Designing a minibinder for a TfoX N-terminal domain-containing protein

The target is a TfoX N-terminal domain-containing protein from the Terrabacteria group.

Target sequence: MTPASDEHFWVLAERLCAEPNVTRSTMMGLPCLRCDGQFFGCLDRRSGELVVKLAQTRVDKLVGAGHARPFAPAGRRFRQWATISVAQQDLWGDYLAEAMSFVMQAPDRSPDPRRGVSPTPTRRPQRTHR

Starting binder sequence: EWIKFDYDAEFYKDDGKHYIELELYNDDDGYEYIQLDADNAEIEEDEDYGLKLMSATDKDGDTWNLIFESKDGERIVYVKK

Modelled complex:
């Protein structure tokens, strides 16, 4: 299910993680890379494809040209992510480098986990059902 | 597989730690409440379209994935365990 493309991703990831600001992480159980706390590249192990974070306009151009597909978990398109096929794995290193540069240009941040939902007054939920 | 989230969720703080509690309904077991650790959650946002993807763990260490939609406030719209 994840043959040579899985190994190819990890070779690239190991090299990128030699940089002190690049770390391994997960998103949706997928192996991912962060640069300064920002995700920029993930391996979709089910399809064997690379998912990279890029500017929306760049993603739109790649998708429009047939060079990438949208990333749309649950049918909800995340417009700054592009899916790059296994057939293009010779370009994965270039896409990861481009993605890394993109997220470094946006130093405004790691998301705060505590912003996950609207700030509601803190009260432990009641066990009363509706 | 992703399921549409049609139940309640609540963000709360207890002793300085942040949690999300999900209400889920199961026809066999009734309501179930899942507490997720929000402090160590992995988050990705699409700020221009008001979408957020979060991965957080429950008390048993199982990973839950959430998609939030926000226009005037954030709400969970999809869940995947």
């Amino acid at each position: 299910m994840t043959p040579a493309s899985d190994e190819h991703f990890w070779v690239l990831a190991e090299r990128l993680c030699a940089e002190p600001n690049v770390t391994r992480s997960t998103m949706m159980g997928l192996p991912c890379l962060r640069c300064d706390g920002q995700f920029f590249g993930c391996l979709d192990r089910r399809s064997g494809e690379l998912v990279v974070k890029l500017a929306q306009t760049r993603v739109d151009k790649l998708v429009g040209a047939g060079h990438a597909r949208p990333f749309a978990p649950a049918g909800r398109r995340f417009r700054q992510w592009a899916t790059i096929s296994v057939a293009q794995q010779d370009l994965w290193g270039d896409y990861l480098a481009e993605a890394m540069s993109f997220v470094m240009q946006a130093p405004d941040r790691s998301p705060d986990p505590r912003r996950g939902v609207s700030p509601t007054p803190t009260r432990r939920p009641q066990r009363t059902h509706r | 597989e992703w399921i549409k989230f049609d139940y309640d969720a609540e963000f709360y703080k207890d002793d300085g730690k942040h949690y999300i509690e999900l209400e889920l309904y199961n026809d066999d077991d009734g309501y179930e409440y899942i507490q997720l650790d929000a402090d160590n959650a992995e988050i990705e946002e699409d700020e221009d379209y008001g979408l957020k993807l979060m991965s957080a763990t429950d008390k048993d260490g199982d990973t839950w994935n959430l998609i939030f939609e926000s226009k005037d406030g954030e709400r969970i719209v999809y869940v995947k365990k």

Every structure and binding outcome here is computed rather than measured.

1. What happens to binding in the p.Leu51Pro variant? It likely drops sharply. Binder Leu51, in a loop, rests against target Arg76 and Phe78, and with proline there the complex cannot be modelled reliably. Proline restricts the backbone, which may be awkward in this particular sequence. The starting design remains the parent sequence, the best so far and the base for the next round.

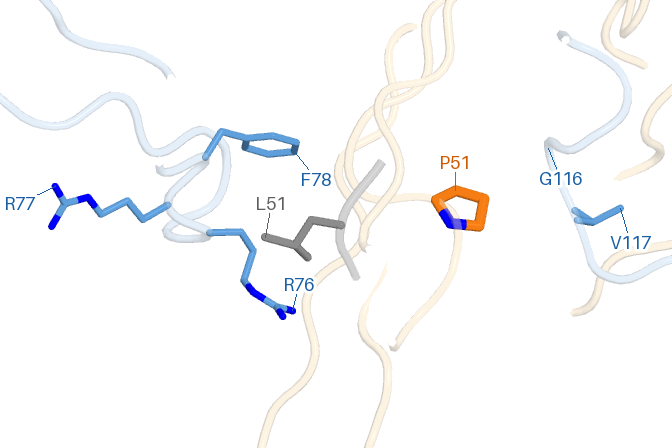
The p.Leu51Pro substitution overlaid on the parent's pose near target Arg76 and Phe78, with the old side chain gray, the new one orange and target residues blue. Each close-up shows one of several predicted models, with close polar atoms joined by dashes; some don't hold up in repeat predictions, and the text doesn't count them.

2. Relative to the parent sequence, is the variant with p.Ile20Thr, p.Glu21Ala and p.Ser55Val a tighter or a looser binder? Much looser, by prediction. Binder Ile20 and Glu21, in strand 2, only graze target Val117 and Pro125, while Ser55 in strand 5 hydrogen-bonds to the backbone of target Met28. Valine lacks the hydroxyl for that bond, but any of the substitutions could explain why the variant finds no dependable binding position. None is kept.

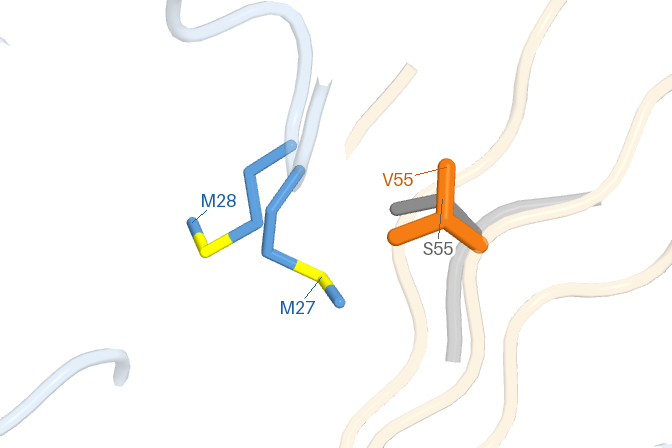
The p.Ser55Val substitution overlaid on the parent's pose beside target Met27 and Met28.

3. How does binding shift, if at all, with p.Glu21His? It is predicted to shift steeply downward. Binder Glu21 makes only a glancing contact with target Pro125, yet the histidine variant has no convincing placement on the target. So faint a contact does not explain the result. The parent stands.

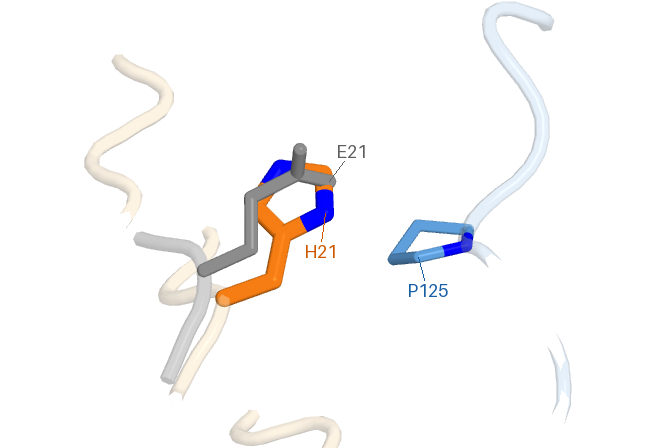
The p.Glu21His substitution overlaid on the parent's pose near target Pro125.

4. Does the p.Lys52Ile variant bind more tightly than the parent sequence? Yes, it is predicted to. Binder Lys52, in strand 5, hydrogen-bonds to the backbone of target Arg115 and touches Gly116; isoleucine keeps only the Gly116 contact. Elsewhere, binder Glu1 gains a salt bridge with target Arg46 and binder Ile67 reaches target Arg76 and Phe78, though binder Tyr49 leaves target Gln56. Shedding a positive charge may suit this arginine-rich surface. The variant becomes the parent.

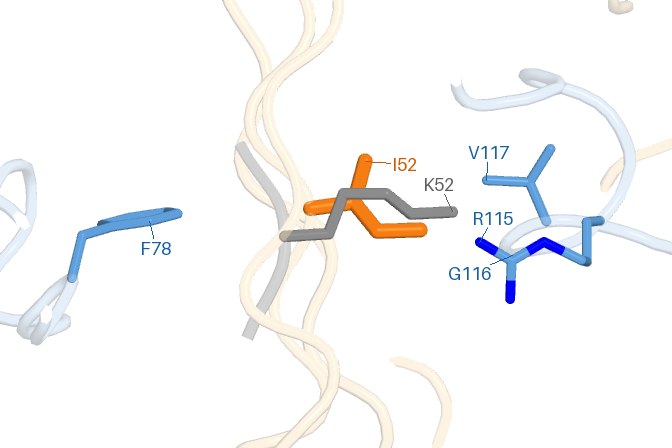
The p.Lys52Ile substitution with target Phe78, Arg115, Gly116 and Val117.

5. How would p.Glu1Ile change the binder's engagement with the target? It is expected to weaken it. Binder Glu1 pairs with target Arg46, whereas the uncharged isoleucine makes no lasting contact, and binder Ile67 also loses target Arg76. The terminal salt bridge appears to be useful, and Glu1 stays.

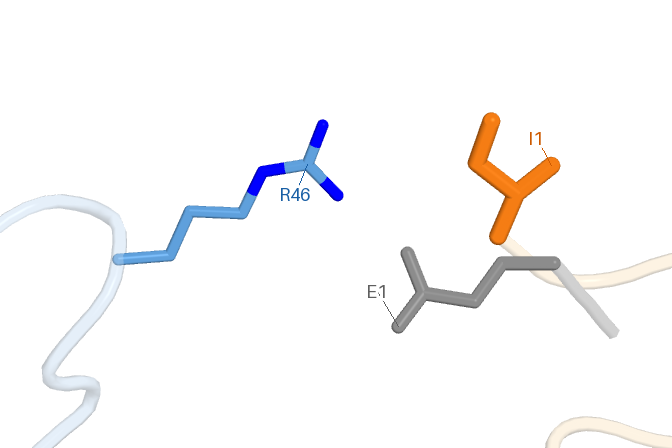
The p.Glu1Ile substitution beside target Arg46.

6. What happens to binding with p.Asp8Ser, p.Glu42Asn and p.Leu53Met together? It likely goes up. In strand 5, binder Met53 keeps leucine's contacts with target Met27, Met28 and Phe78 and adds Phe71 and Trp81, as might be expected of a longer, flexible side chain in a hydrophobic pocket. In strand 4, binder Glu42 hydrogen-bonds to target Thr26; Asn42 bonds to that residue's backbone and to Arg34, and lies against Met27 and Phe39. Binder position 8 trades a faint contact with target Arg127 for a firmer one with Thr120, to which binder Ala9 now hydrogen-bonds. The credit cannot be divided, and all three substitutions enter the parent.

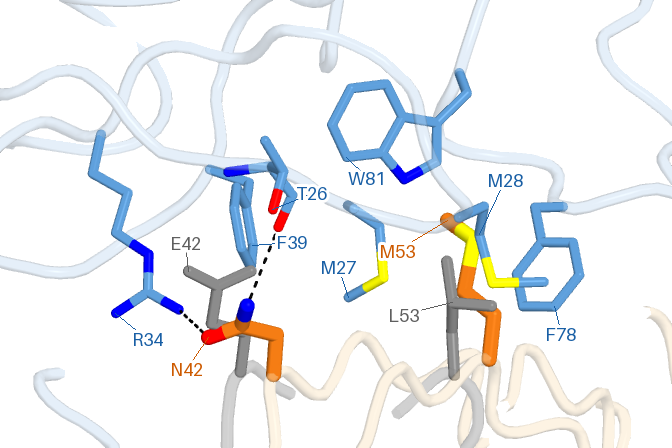
The p.Leu53Met and p.Glu42Asn substitutions among target Thr26, Met27, Met28, Arg34, Phe39, Phe78 and Trp81.

7. Is the variant with p.Ile52Thr, p.Tyr78Trp and p.Lys80His a tighter or a looser binder than the parent? The prediction is far looser. Binder Thr52 loses isoleucine's contact with target Gly116 and just brushes Phe78. In strand 7, binder Trp78 meets target Ala74 and Arg76 as tyrosine does, and His80 removes a positive charge near target Arg46 without forming a stable contact. Lost packing at position 52 may contribute, but no substitution is isolated. All are discarded.

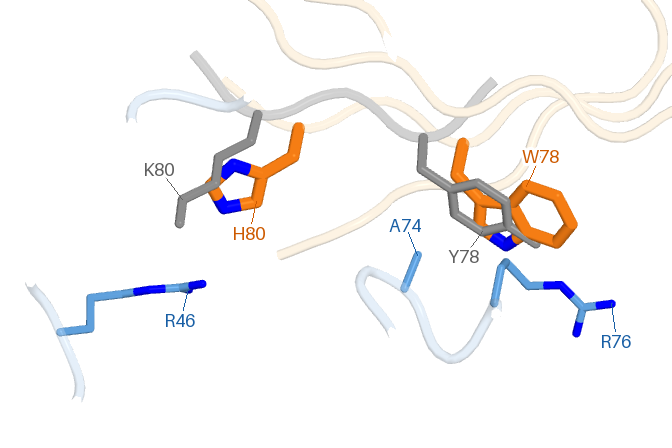
The p.Tyr78Trp and p.Lys80His substitutions with target Arg46, Ala74 and Arg76.

8. Which way does binding shift, if at all, with p.Glu45Gly? It shifts upward in the prediction. Binder Glu45, in a loop, forms a salt bridge with target Arg109; glycine instead hydrogen-bonds through its backbone to target Ser110. The binder resettles, its Phe11 gaining target Gly116 and Ser118 and its His18 bonding to the backbone of target Pro113, while its Ala9 releases target Thr120. Glycine's small size and flexibility may allow a fit worth more than the salt bridge. This is the new parent.

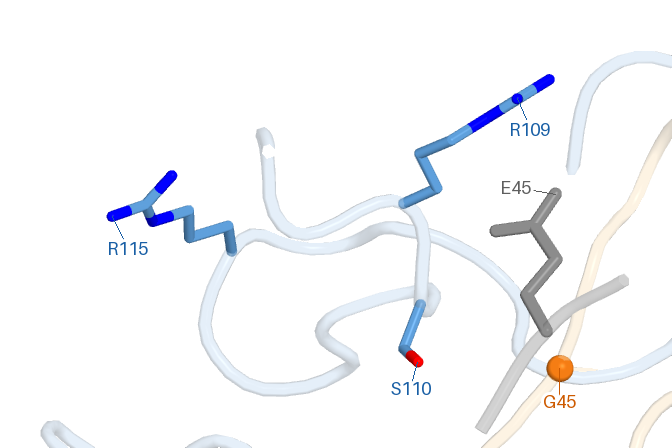
The p.Glu45Gly substitution with target Arg109, Ser110 and Arg115.

9. Does the p.Glu44Asp variant bind more tightly than the parent sequence? No, less tightly, as modelled. Binder Glu44, in strand 4, lies along target Lys53 and Trp81, with a salt bridge to the lysine and a hydrogen bond to the tryptophan. Aspartate keeps both bonds but loses the packing against Lys53. Its shorter reach may pull the binder out of place, since binder Phe11 and His18 lose target Gly116 and Pro113, respectively. Glu44 is retained.

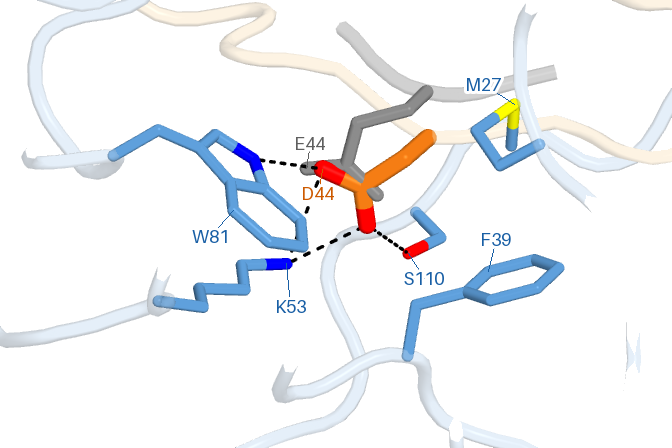
The p.Glu44Asp substitution among target Phe39, Lys53, Trp81 and Ser110.

10. How would p.Tyr7Arg change engagement with the target? It likely weakens it. Binder Tyr7, in strand 1, skims target Thr120 and Pro121, and arginine finds no consistent partner. The binder moves, and its Phe11 loses target Gly116, Ser118 and Pro119. An added positive charge may be unwelcome near the target's basic tail. The parent is unchanged.

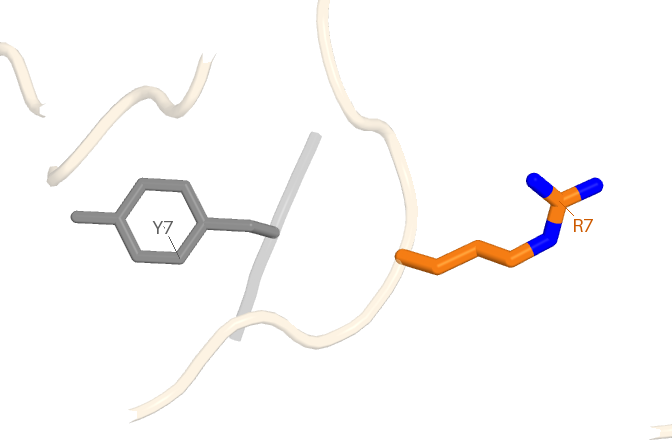
The p.Tyr7Arg substitution, with the old binder overlaid on the new pose and no target residue near enough to draw.

11. What happens to binding in the p.Ile52Tyr variant? It likely stays about the same. Binder Ile52 now sits against target Pro111 and Pro121, while tyrosine contacts Arg115 and Gly116 instead. As the binder repositions, its Phe11 loses target Gly116 and its His18 loses target Pro113. The new contacts may roughly offset those lost, and Ile52 stays.

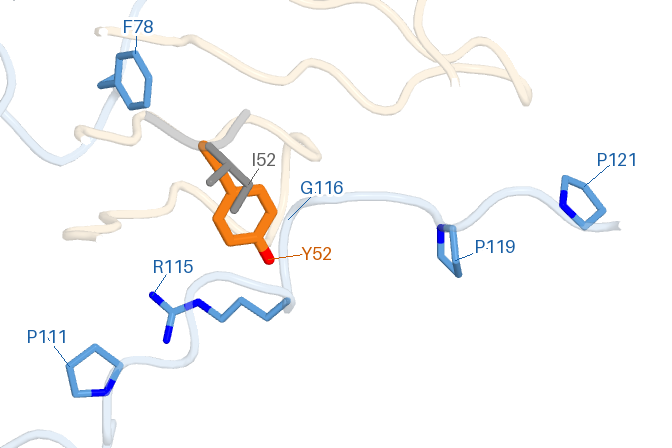
The p.Ile52Tyr substitution with target Pro111, Arg115, Gly116 and Pro121.

12. Relative to the parent sequence, is the p.Tyr12Asp variant tighter or looser? It is computed to be much looser. Binder Tyr12, in strand 1, is only just in reach of target Arg127, and aspartate makes no persistent contact. The binder is displaced, and its neighboring Phe11 loses target Pro113, Gly116 and Val117. Aspartate is a poor strand former, so the effect may run through the binder's own structure. The substitution is dropped.

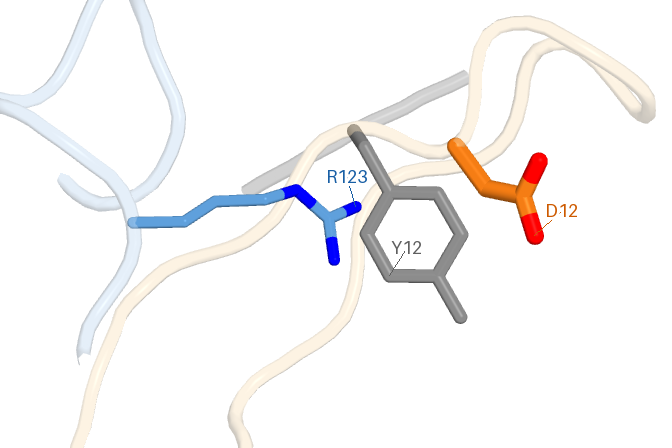
The p.Tyr12Asp substitution near target Arg123, with the old binder overlaid on the new pose.

13. How does binding shift, if at all, with p.Glu44Arg? It is expected to fall a long way. Arginine puts a bulky positive side chain where binder Glu44 pairs with target Lys53 and bonds to Trp81, and no trustworthy complex emerges. Together with round 9, this suggests that the site needs both glutamate's charge and its length. The parent keeps Glu44.

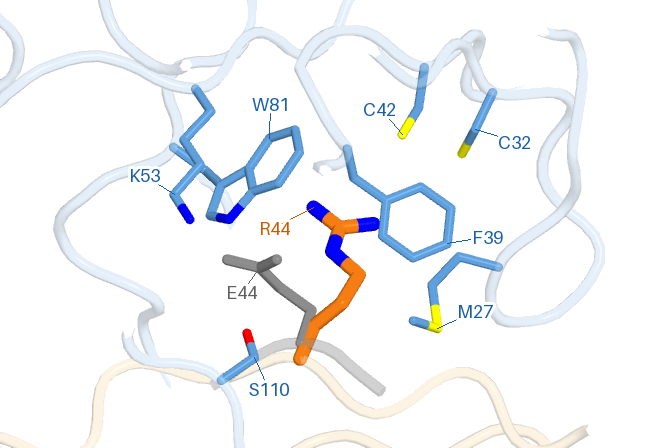
The p.Glu44Arg substitution overlaid on the parent's pose among target Phe39, Lys53 and Trp81.

14. Does p.Leu51Pro, made in the current parent sequence, give tighter binding? Yes, tighter by prediction. Binder Pro51 keeps leucine's contacts with target Arg76 and Phe78. The binder adjusts so that its Asp46 lies against target Arg109, while its Tyr49 touches target Gln80 and forms a backbone-to-backbone hydrogen bond with Arg79; binder His18 gives up target Pro113. The same substitution fares badly in round 1, so context matters: perhaps the intervening changes, including Gly45 and Ile52 nearby, let the loop accommodate proline. The variant becomes the parent.

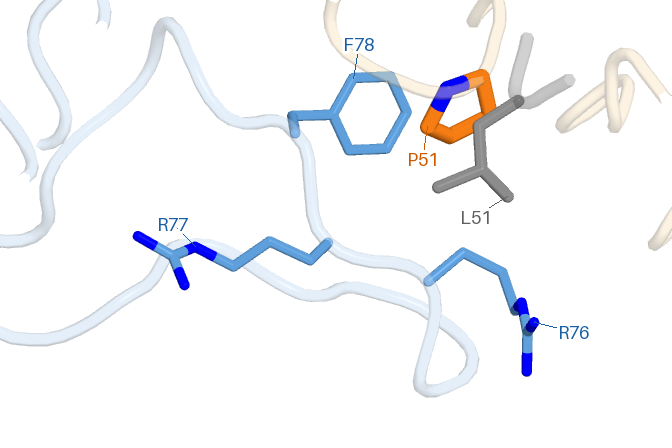
The p.Leu51Pro substitution beside target Arg76, Arg77 and Phe78.

15. How would p.Ile52Phe change engagement with the target? It is predicted to weaken it greatly. Binder Phe52 touches target Pro111 just as isoleucine does, but the complex rearranges. Binder Gly45 and Glu47 gain backbone bonds to target Ser110 and Arg109, while binder Tyr49 loses target Gln56, Arg79 and Gln80. Tyrosine is tolerated here in round 11, so ring size alone is an unlikely cause; this parent may depend more on the Tyr49 contacts. Ile52 remains.

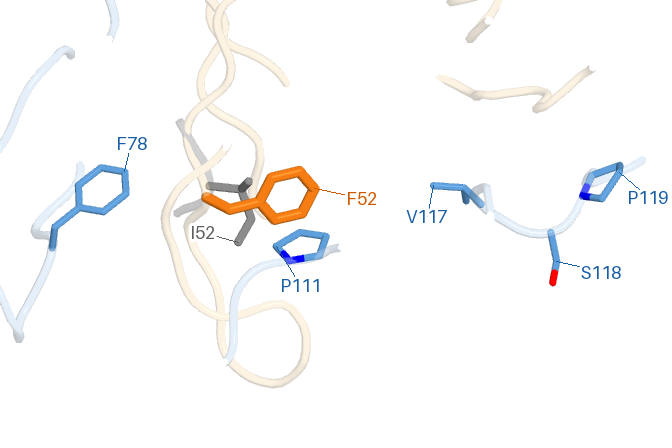
The p.Ile52Phe substitution with target Phe78, Pro111 and Val117.

16. What happens to binding with p.Tyr7Trp, p.Gly45Asn and p.Met53Trp together? It likely goes far down. Binder Trp7 loses tyrosine's light touch on target Ser118. Binder Asn45 exchanges glycine's bond to target Ser110 for one to the Arg109 backbone and a contact with Pro111, and binder Trp53 adds target Leu30 to methionine's partners. The binder shifts, and its Asp46 abandons target Arg109 for Phe78 and Arg79. A crowded pocket or a stiffer loop could be responsible, but these effects cannot be separated. Nothing carries forward.

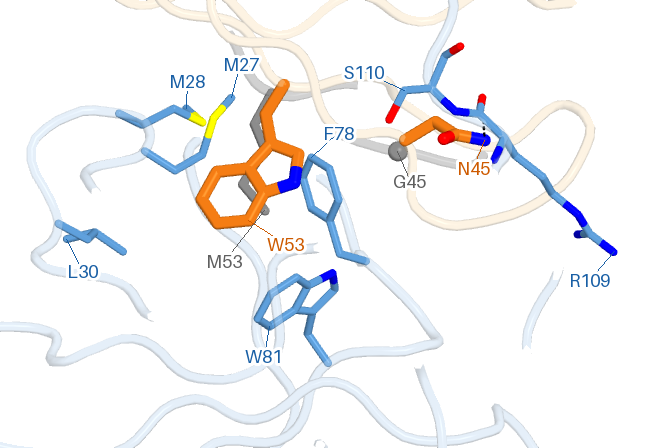
The p.Met53Trp and p.Gly45Asn substitutions with target Met27, Met28, Leu30, Phe78, Trp81, Arg109 and Ser110.

17. Is the variant with p.Phe11Tyr, p.Gly50Glu and p.Ser55Leu tighter or looser than the parent? Far looser, as modelled. Binder Tyr11 fails to hold phenylalanine's contact with target Gly116. Binder Glu50 meets target Phe78 and Gln80 where glycine only grazes Arg77, and binder Leu55 trades serine's bond to the target Met28 backbone for contact with Thr26 and Met27. The added bulk may push the binder aside, as its Asn42 also loses target Met27 and its Tyr49 loses target Gln56. No single substitution can be blamed, and none is kept.

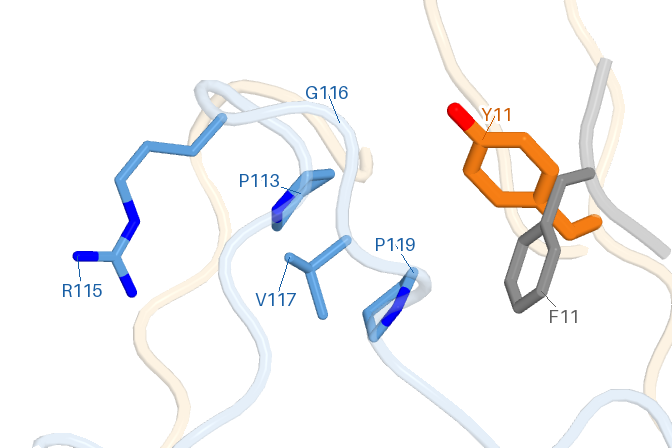
The p.Phe11Tyr substitution near target Pro113, Gly116 and Val117.

18. How does binding shift, if at all, with p.Ala9Gly, p.Glu23Gln and p.Met53Pro? The predicted shift is sharply downward, with no credible arrangement of the complex. In the parent, binder Ala9 brushes target Thr122, binder Glu23 forms salt bridges with target Arg124 and Arg127, and binder Met53 occupies the hydrophobic pocket. Glutamine removes the charge, while glycine and proline can both disrupt strands, so each could contribute. The parent stands.

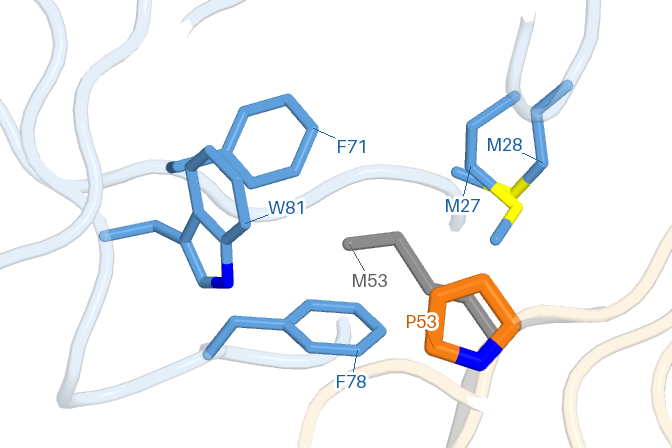
The p.Met53Pro substitution overlaid on the parent's pose among target Met27, Met28, Phe71, Phe78 and Trp81.

The best design overall comes from round 14 and carries p.Asp8Ser, p.Glu42Asn, p.Glu45Gly, p.Leu51Pro, p.Lys52Ile and p.Leu53Met. It is predicted to bind far better than the starting design, and its interface is modelled with confidence.

Final binder sequence: EWIKFDYSAEFYKDDGKHYIELELYNDDDGYEYIQLDADNANIEGDEDYGPIMMSATDKDGDTWNLIFESKDGERIVYVKK

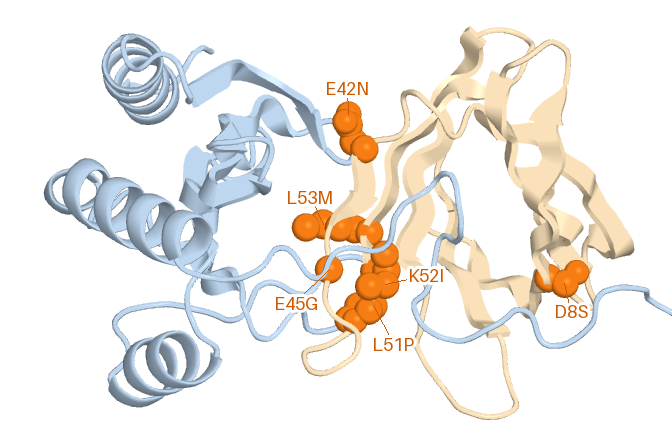
The whole final complex, with the target pale blue, the binder pale orange and side chains that differ from the start as orange spheres.

What does this target want from a binder? The predictions favor hydrophobic cover for target Met27, Met28, Phe71, Phe78 and Trp81, supplied by a flexible methionine at binder position 53 with help from Trp2, Pro51 and Ile67. Beside it, they favor glutamate at binder position 44 for target Lys53 and Trp81. Small polar side chains appear to suit binder positions 42 and 55, which bond to the target backbone at Thr26 and Met28, although neither is tested alone.

In the binder's loop, the predictions favor Gly45 and, in this context, Pro51, with Tyr49 held against target Gln56, Arg79 and Gln80. Binder Ile52 and Phe11 provide nonpolar contact with the target's tail, and acidic binder residues meet the target's arginines: Glu23 with Arg124 and Arg127, Asp46 and Asp48 with Arg109, and Glu69 with Arg76.

The predictions argue against shortening or reversing the charge of binder Glu44, removing the acid at position 1, and placing phenylalanine at position 52 of the final design. They also disfavor arginine at binder position 7, aspartate at 12 and histidine at 21, even though those positions hardly meet the target. Combinations that put tryptophan or proline at binder position 53, or replace Ser55 with a hydrophobic residue, are best treated with caution.